# Fitting a nanobody to a DUF982 protein

The target is a DUF982 domain-containing protein from the Rhizobium/Agrobacterium group. The site in question is a largely helical surface with adjoining loops.

Target sequence: MEEKMHDRRITPSVPWRTPVYVRIGHGASEAINDAHEALHYLNVRWPTERGKKYTLACVTCANAVERRESAEVAREAFIAAAIEALILA

Starting nanobody, 123 residues: EVQLLESGGGEVQPGGSLRLSCAASGFTFSDSVMSWYRQAPGKQREWVSTITDDGGTGYAESVKGRFTISRDNAKNTLYLQMSSLRAEDTAVYYCAKPNFIGGIFLGSSGPYWGQGTLVTVKP

Here is the predicted structure of the unmutated complex.
């Protein structure tokens, strides 16, 4: 049985046409390229203040990863969350 | 145990309206994010709308301006008001509770689902 990475180049997430750049803290900005990477930031890297846009971004990005929503709708939701959190670069 | 029971589906003419309800039990409804999804025959289940515990809302582009999600925490009930219905809205509609543990979203576990209610918009 295949393990976490499948050799056939079928990805679970469609790359965004344009990355979203975020800056957490004082470091360099980081490029977020798809809903899967966005979920990682939402779950692991996000600032402690979590408002309505954060929650909607989590749901929307998860739906895009599961192919229940378009990748670009997830990108828009992630941008809104980043603005709310004051981390959009 | 999380239980979600949808109702209010039926047949409607194009341009018509329906209100779906979802009775929830087995968790603290007022603390939960709630969502609606739909699945047309032969298609993948798709997200429709989400409402947060504090009243924030989000909608799929295909339903924005036509559907309104709402909740009544006193009745543990989620609603979807559908207006300006089109043939493309024909689907089984599912109530869903996204999976949060300790305030962390666990998207890989998937939402808890109801049994669904059928909405048919006549051609």
């Amino acid at each position: 049985m295949e393990e976490k990475m499948h050799d056939r180049r079928i990805t679970p997430s469609v790359p965004w046409r344009t990355p979203v750049y975020v800056r957490i803290g004082h470091g360099a900005s980081e490029a977020i390229n798809d809903a899967h990477e966005a979920l990682h930031y939402l779950n692991v890297r996000w600032p402690t203040e979590r408002g309505k846009k954060y929650t909607l971004a989590c749901v929307t990005c998860a739906n895009a990863v599961e192919r229940r929503e378009s990748a670009e709708v997830a990108r828009e939701a992630f941008i809104a969350a980043a603005i709310e959190a004051l981390i959009l670069a | 145990e999380v239980q979600l029971l949808e109702s209010g589906g039926g047949e409607v003419q194009p341009g018509g309206s329906l209100r779906l309800s979802c009775a929830a039990s087995g968790f603290t409804f007022s603390d939960s994010v709630m969502s609606w999804y739909r699945q047309a025959p032969g298609k993948q289940r798709e997200w429709v709308s989400t409402i947060t515990d504090d009243g924030g809302t989000g909608y799929a582009e295909s339903v924005k301006g036509r559907f309104t999600i709402s909740r009544d925490n006193a009745k543990n009930t989620l609603y979807l008001q559908m207006s300006s219905l089109r043939a493309e809205d024909t689907a089984v509609y599912y109530c869903a509770k996204p999976n949060f543990i300790g305030g962390i979203f666990l998207g890989s576990s998937g939402p808890y689902w109801g049994q669904g209610t059928l909405v048919t918009v006549k051609p």

Residues are numbered sequentially along each chain, and CDR1 to CDR3 are the nanobody's variable loops. Each round mutates the best design so far, called the template. All structures are computed, and every verdict on binding is a prediction drawn from them, not a measurement.

## Round 1: Phe105→His

Binder Phe105 lies in CDR3, with unknown contacts because the starting design cannot be placed reliably on the target. What does Phe105→His do to binding?

It is predicted to impair binding. Histidine is more polar, but this variant's placement is also uncertain, so no contact explains the result.

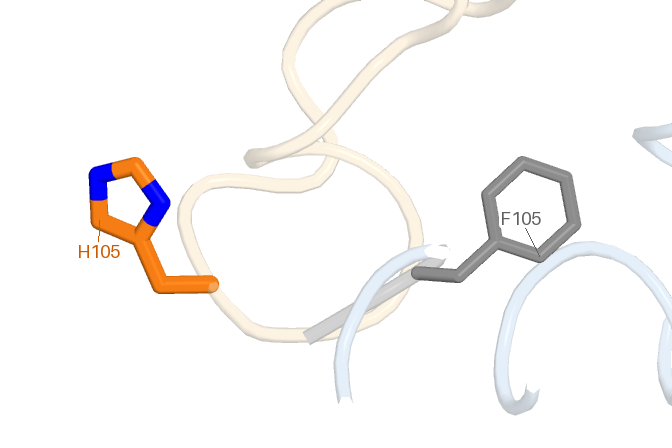
Phe105→His, with the old side chain in gray overlaid on the new in orange; target residues, blue in other close-ups, are too distant to draw. Here and below, any dashes link polar atoms that lie close in one sampled model; the description keeps to bonds found in a majority of the models.

## Round 2: Ser35→Trp

Binder Ser35, in CDR1, likewise has no assignable partner. Would the Ser35→Trp variant bind less well than the template?

Yes, it is expected to bind less well. Tryptophan adds considerable bulk, but without a dependable complex the cause stays open.

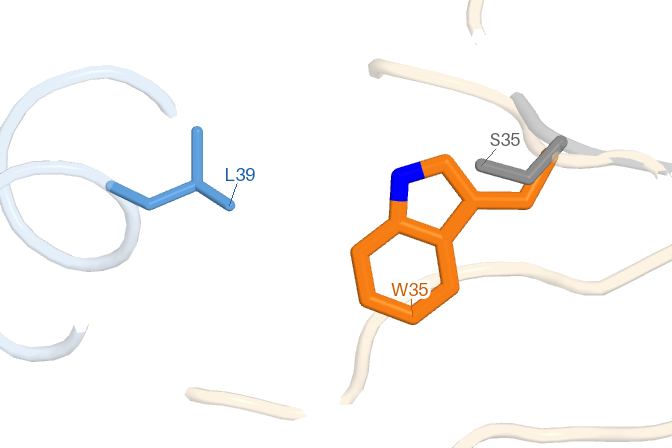
Ser35→Trp in overlay, with target Leu39.

## Round 3: Phe105→Met

This mutation swaps the binder's CDR3 ring, its partners still unknown, for a flexible hydrophobic chain. With Phe105→Met, is binding tightened or loosened?

Loosened, according to the prediction. The docking remains too uncertain to say why.

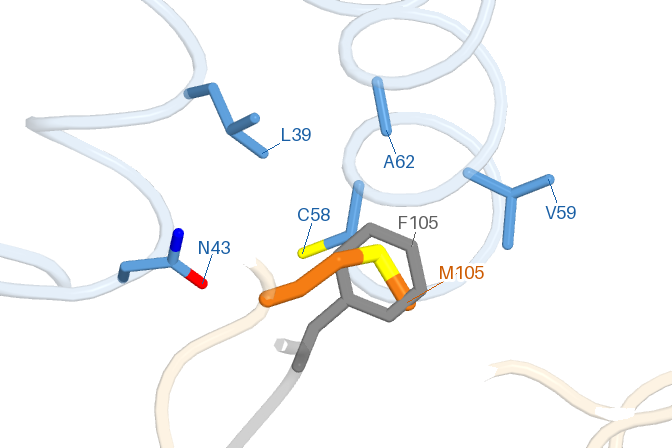
Phe105→Met, with target Leu39, Asn43, Cys58, Val59 and Ala62.

## Round 4: Ser108→Asn

Binder Ser108 is another CDR3 residue without established contacts. Does Ser108→Asn improve recognition of the target?

No, predicted recognition is about the same. The longer polar side chain brings no reliable placement, and the starting design remains the template.

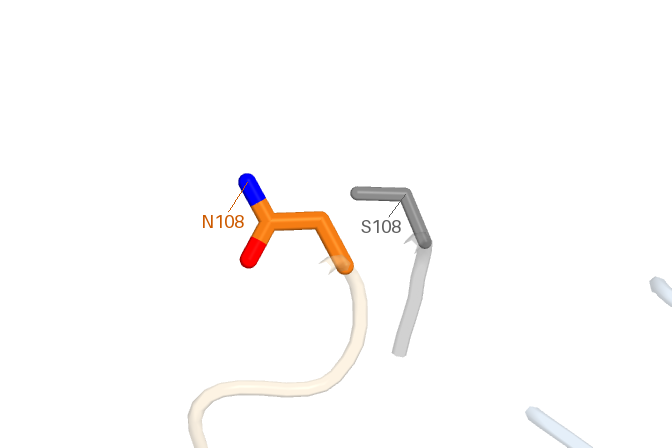
Ser108→Asn, with no target residue near enough to draw.

## Round 5: Gly56→Val, Pro98→Leu, Ser108→Asn

Binder Gly56 sits in CDR2, and Pro98 and Ser108 in CDR3, all without known partners. What do Gly56→Val, Pro98→Leu and Ser108→Asn together do to binding?

They enhance predicted binding, and all three enter the template. The complex is now well defined: binder Val56 rests on target Leu56, Leu98 meets target Val59, and Asn108 grazes target Val65 and Glu66. Pairing hydrophobic side chains with a hydrophobic helix face plausibly helps, though no single mutation can take the credit.

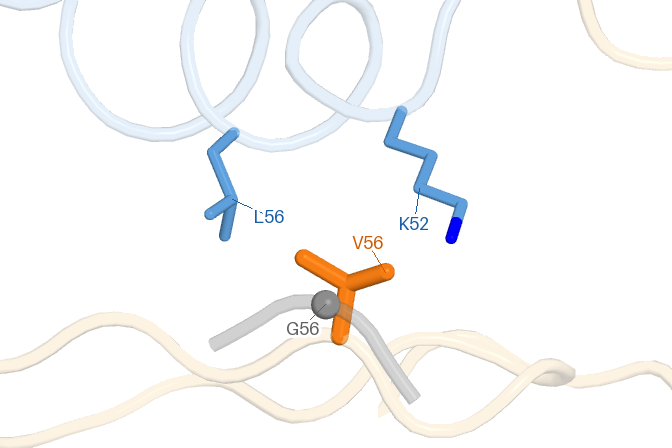
Gly56→Val, with target Lys52 and Leu56.

## Round 6: Gly58→Tyr

Binder Gly58, in CDR2, only brushes target Leu56. Would the Gly58→Tyr variant bind less well than the template?

Yes, modelled binding is weaker. The tyrosine lies against target Leu56 and hydrogen-bonds to the backbone of target Lys52, while binder Trp47 reaches target Val59. However, binder Thr50 leaves target Leu56 and Val59, and binder Thr52 leaves target Thr55. The ring seems to gain its contacts at its neighbours' expense.

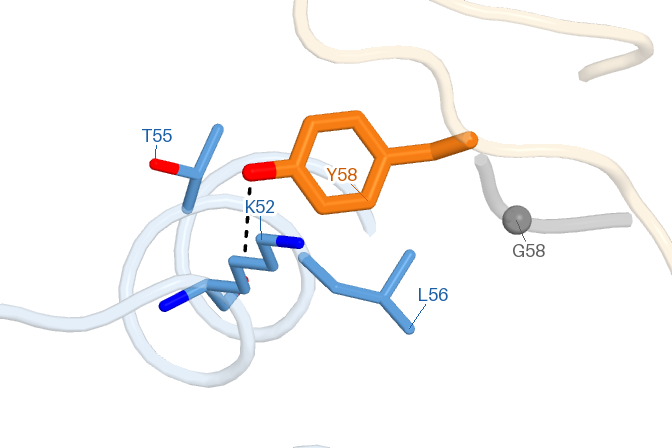
Gly58→Tyr, with target Lys52, Thr55 and Leu56.

## Round 7: Phe105→Tyr

Binder Phe105 now covers target Cys58 and Ala62, and its backbone hydrogen-bonds to target Asn43. With Phe105→Tyr, is binding tightened or loosened?

Seemingly neither, in the prediction, so the template stands. Tyrosine keeps only the Ala62 contact, which suggests some tolerance in how this ring sits.

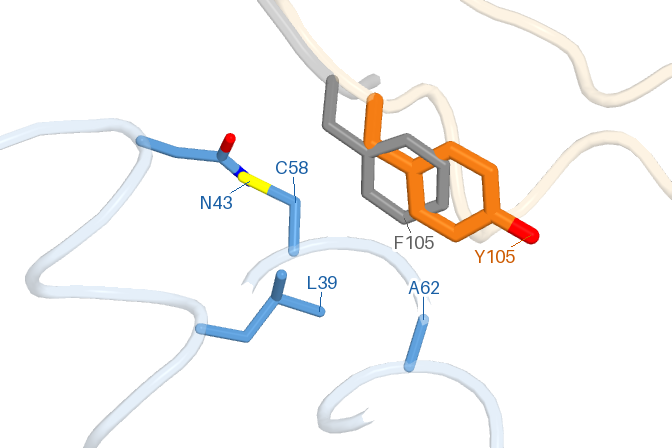
Phe105→Tyr, with target Leu39, Asn43, Cys58 and Ala62.

## Round 8: Thr50→Ile

Binder Thr50, in CDR2, nestles against target Leu56 and Val59. Does Thr50→Ile improve recognition?

No, predicted recognition worsens, and the binder no longer docks convincingly. Despite the hydrophobic surroundings, threonine's smaller size or its hydroxyl may be needed.

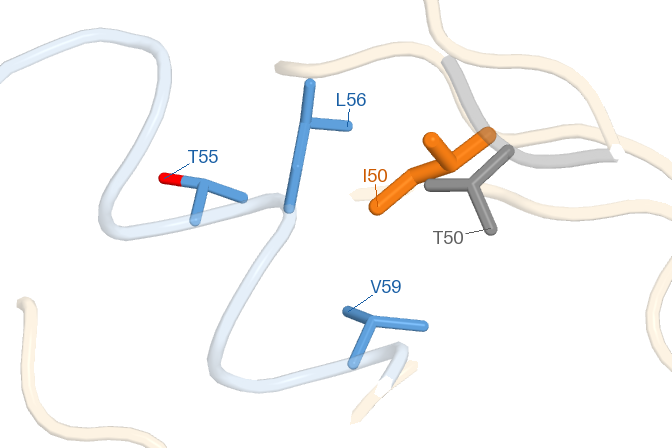
Thr50→Ile, with target Thr55, Leu56 and Val59.

## Round 9: Val56→Gly, Ile104→Ser, Asn108→Gly

Binder Val56 rests on target Leu56. In CDR3, Ile104 skims target Asn43 and Arg50, and Asn108 skims target Val65 and Glu66. What do Val56→Gly, Ile104→Ser and Asn108→Gly do to binding?

They are predicted to impair it. Gly56 hardly reaches target Lys52 and Gly108 has no lasting partner. Ser104 hydrogen-bonds to target Arg50, while binder Thr52 and Asp54 pick up target Leu56 and Lys52, respectively. These gains apparently cannot repay the trimming of three side chains.

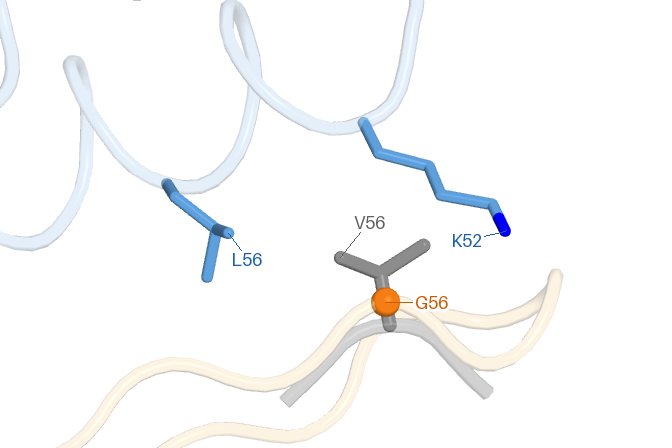
Val56→Gly, with target Lys52 and Leu56.

## Round 10: Thr52→Leu

Binder Thr52, in CDR2, leans on target Thr55. Would the Thr52→Leu variant bind less well than the template?

Yes, less well by computation. Leucine spans target Lys52, Thr55 and Leu56, and binder Asp54 forms a salt bridge with that lysine. Yet binder Val33 loses target Thr55, Thr50 loses target Leu56, and Phe105 loses its bond to target Asn43. The larger side chain may nudge its neighbours off the helix.

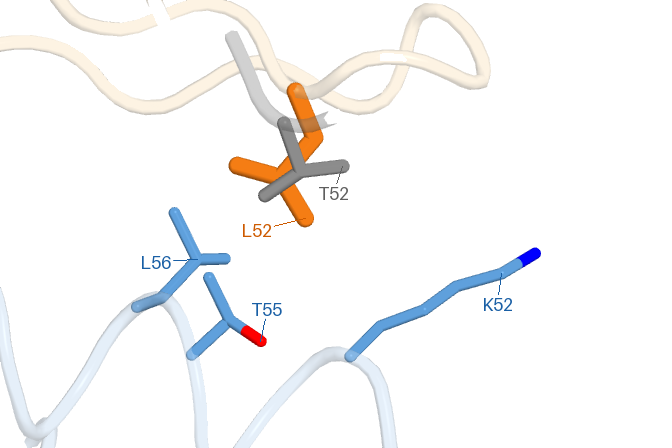
Thr52→Leu, with target Lys52, Thr55 and Leu56.

## Round 11: Val56→Gly

Here the binder side chain resting on target Leu56 is removed on its own. With Val56→Gly, is binding tightened or loosened?

Loosened, the model suggests. Glycine merely grazes target Lys52, which binder Asp54 now contacts, and the bond from Phe105 to target Asn43 disappears. This isolates the valine's value, which probably comes from covering the target's leucine.

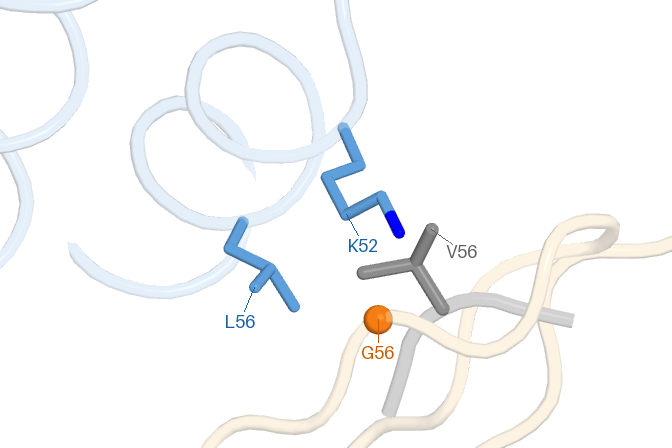
Val56→Gly, with target Lys52 and Leu56.

## Round 12: Phe100→Trp, Gly103→Asn, Phe105→Pro

In the binder's CDR3, Phe100 covers target Thr55, Cys58 and Val59, Gly103 brushes target Arg50 and Tyr54, and Phe105 engages target Asn43, Cys58 and Ala62. Do Phe100→Trp, Gly103→Asn and Phe105→Pro improve recognition?

No, predicted recognition is essentially unaffected, and none is kept. Asn103 hydrogen-bonds to target Arg50, Tyr54 and, through its backbone, Asn43. Trp100 retains target Thr55 and Cys58, while Pro105 covers target Cys58, Val59 and Ala62. The new hydrogen bonds may only offset the cost of taking polar groups out of water.

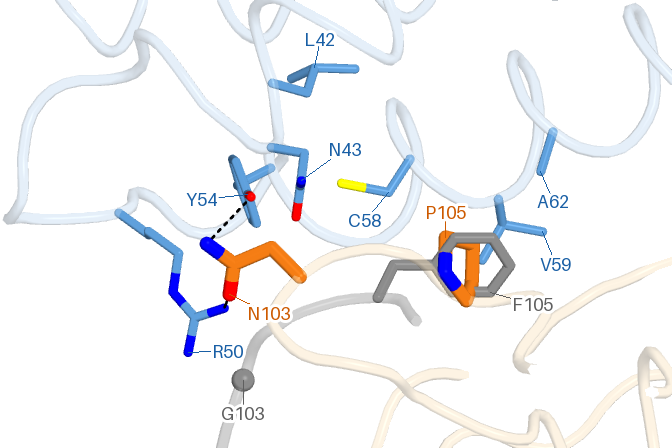
Phe105→Pro and Gly103→Asn in overlay, with target Leu42, Asn43, Arg50, Tyr54, Cys58, Val59 and Ala62.

## Round 13: Gly58→Val

Binder Gly58 lies just within reach of target Leu56. What does Gly58→Val do to binding?

It impairs modelled binding. Valine finds no stable partner, and binder Phe105 loses its bond to target Asn43. Since tyrosine also fares worse, this position may need glycine's smallness or backbone freedom.

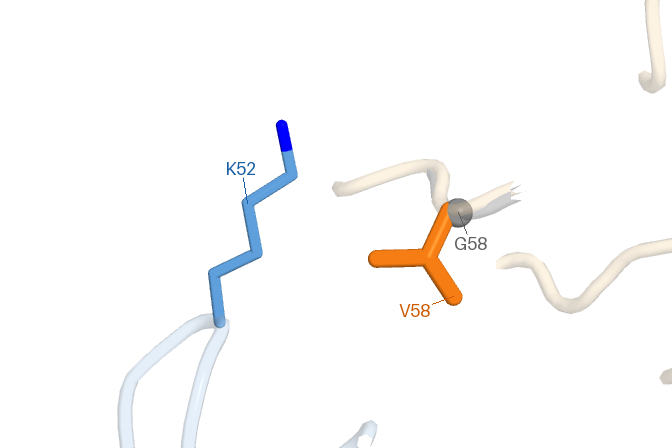
Gly58→Val in overlay, with target Lys52.

## Round 14: Gly103→Val

Binder Gly103 makes glancing contact with target Arg50 and Tyr54. Would the Gly103→Val variant bind less well than the template?

No, it is expected to bind about as well. Valine makes no persistent contact, so it seems tolerated without contributing, and glycine stays.

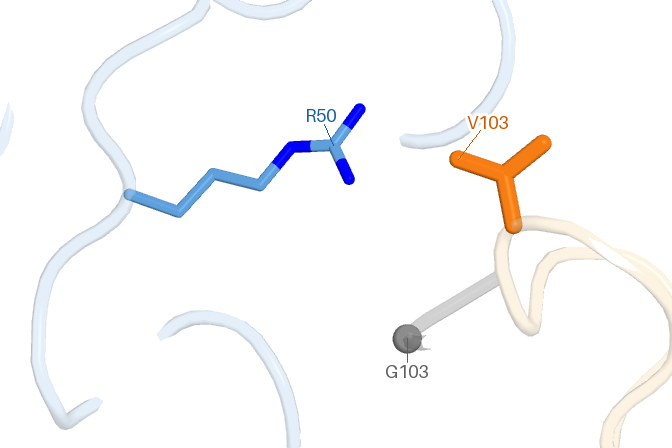
Gly103→Val in overlay, with target Arg50.

## Round 15: Val56→Leu, Gly58→Glu, Gly107→Tyr

Binder Val56 presses on target Leu56, Gly58 brushes it, and Gly107 in CDR3 has no regular partner. With Val56→Leu, Gly58→Glu and Gly107→Tyr, is binding tightened or loosened?

Loosened, by the look of the prediction. The new leucine shifts to target Lys52, Glu58 meets target Leu56, and Tyr107 reaches target Met5, Leu39 and Asn43. Binder Phe105 loses its backbone bond. A charge against the target's leucine could be costly, but the three effects cannot be separated.

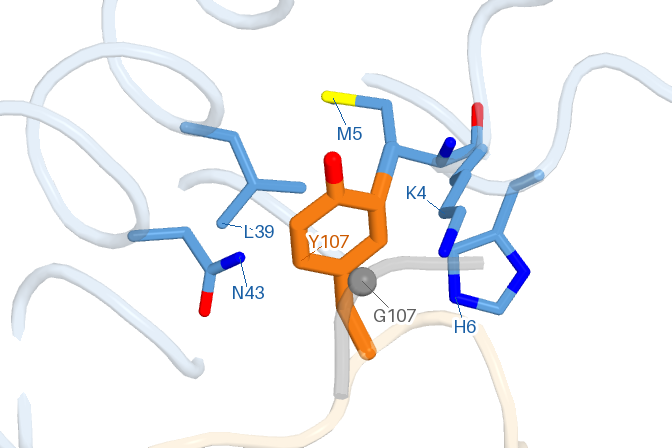
Gly107→Tyr, with target Lys4, Met5, His6, Leu39 and Asn43.

## Round 16: Pro111→Gln

Binder Pro111, late in CDR3, lightly touches target Arg68. Does Pro111→Gln improve recognition?

No, computed recognition is much the same, and the template stands. Glutamine touches Arg68 just as lightly. The bond from binder Phe105 to target Asn43 vanishes without evident penalty, so its loss alone is unlikely to explain earlier setbacks.

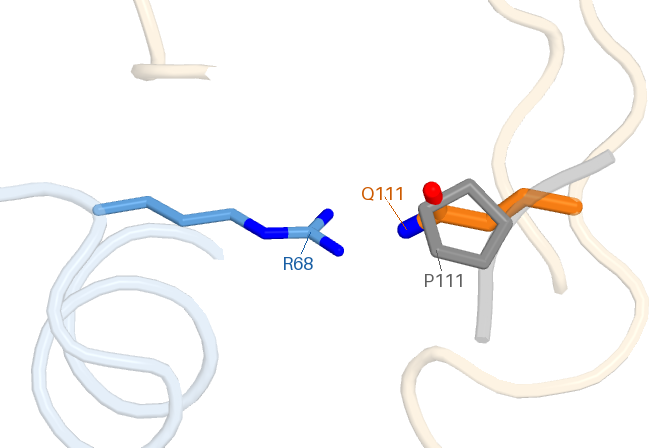
Pro111→Gln, with target Arg68.

## Round 17: Pro111→Thr

The same binder proline beside target Arg68 now gives way to a short, branched polar residue. What does Pro111→Thr do to binding?

It greatly enhances predicted binding and joins the template. Thr111 itself has no consistent target contact. Instead, framework Gln44 settles against target Arg68, the backbone of binder Arg45 hydrogen-bonds to that arginine, and Asn108 hydrogen-bonds to target Glu66. Binder Tyr37 releases Arg68, and Phe105 releases target Asn43.

The effect looks indirect, perhaps a reseating of loop and framework. Removing proline cannot be the whole reason, because glutamine does that too.

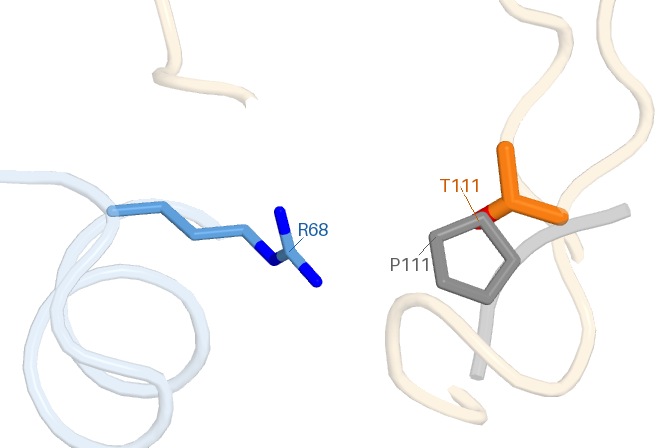
Pro111→Thr, with target Arg68.

## Round 18: Gly110→Ser

Binder Gly110, in CDR3, has no sustained contact with the target. Would the Gly110→Ser variant bind less well than the template?

No, it is predicted to bind better, and it becomes the template. Serine also stays clear of the target. Elsewhere, contacts are gained between binder Trp47 and target Val73 and between binder Val56 and target Leu56, while the Gly102 backbone hydrogen-bonds to target Arg50. Being less flexible than glycine, serine may steady the loop.

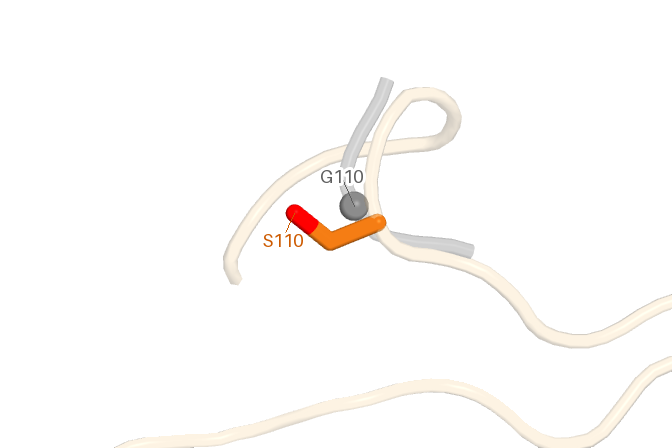
Gly110→Ser, with no target residue near enough to draw.

## Round 19: Thr52→Tyr

Binder Thr52 still leans on target Thr55. With Thr52→Tyr, is binding tightened or loosened?

Sharply loosened in the prediction, and no trustworthy placement remains. Together with the leucine result, this suggests little room for bulk here.

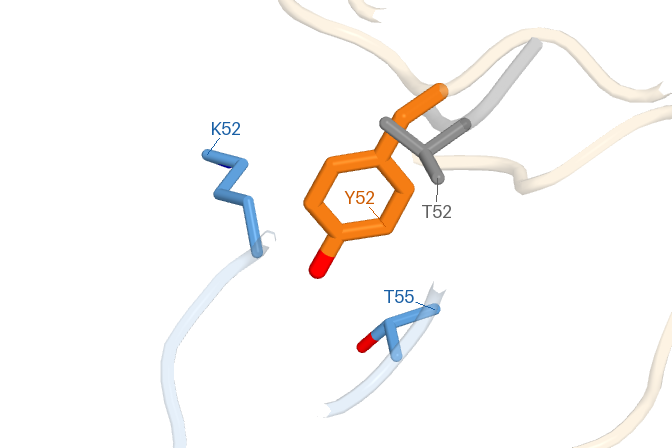
Thr52→Tyr, with target Lys52 and Thr55.

## What this target wants

The best design comes from round 18 and is predicted to bind far better than the start. It carries Gly56→Val, Pro98→Leu, Ser108→Asn, Gly110→Ser and Pro111→Thr.

Final sequence: EVQLLESGGGEVQPGGSLRLSCAASGFTFSDSVMSWYRQAPGKQREWVSTITDDGVTGYAESVKGRFTISRDNAKNTLYLQMSSLRAEDTAVYYCAKLNFIGGIFLGNSSTYWGQGTLVTVKP

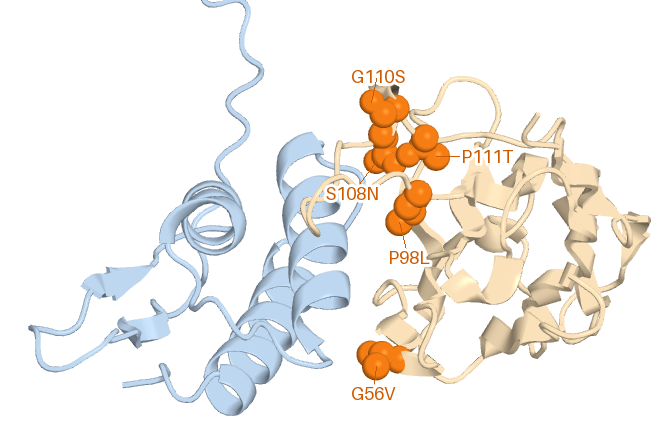
The final complex, with the target pale blue, the binder pale orange and the mutated side chains as orange spheres.

The predictions favor close, mostly hydrophobic packing along the target helix. Binder Val33, Thr52 and Phe100 surround target Thr55. Binder Thr50 and Val56 cover target Leu56, while Thr50, Leu98 and Phe105 meet target Val59.

Polar contacts border this patch. The binder's Asn108 hydrogen-bonds to target Asn63 and Glu66. From the framework, Tyr37 bonds to target Asn63, Gln44 and Arg45 hold target Arg68, and Lys64 forms a salt bridge with target Glu76. The broad ring of binder Trp47 lies across target Thr60, Asn63, Glu69 and Val73.

On the binder, the predictions favor valine at 56, threonine at 50 and 52, glycine at 58, and the small hydroxyl-bearing Ser110 and Thr111, which appear to act indirectly. They disfavor stripping the side chain from 56 or adding bulk at 50, 52 or 58, even when the larger residue makes new contacts of its own.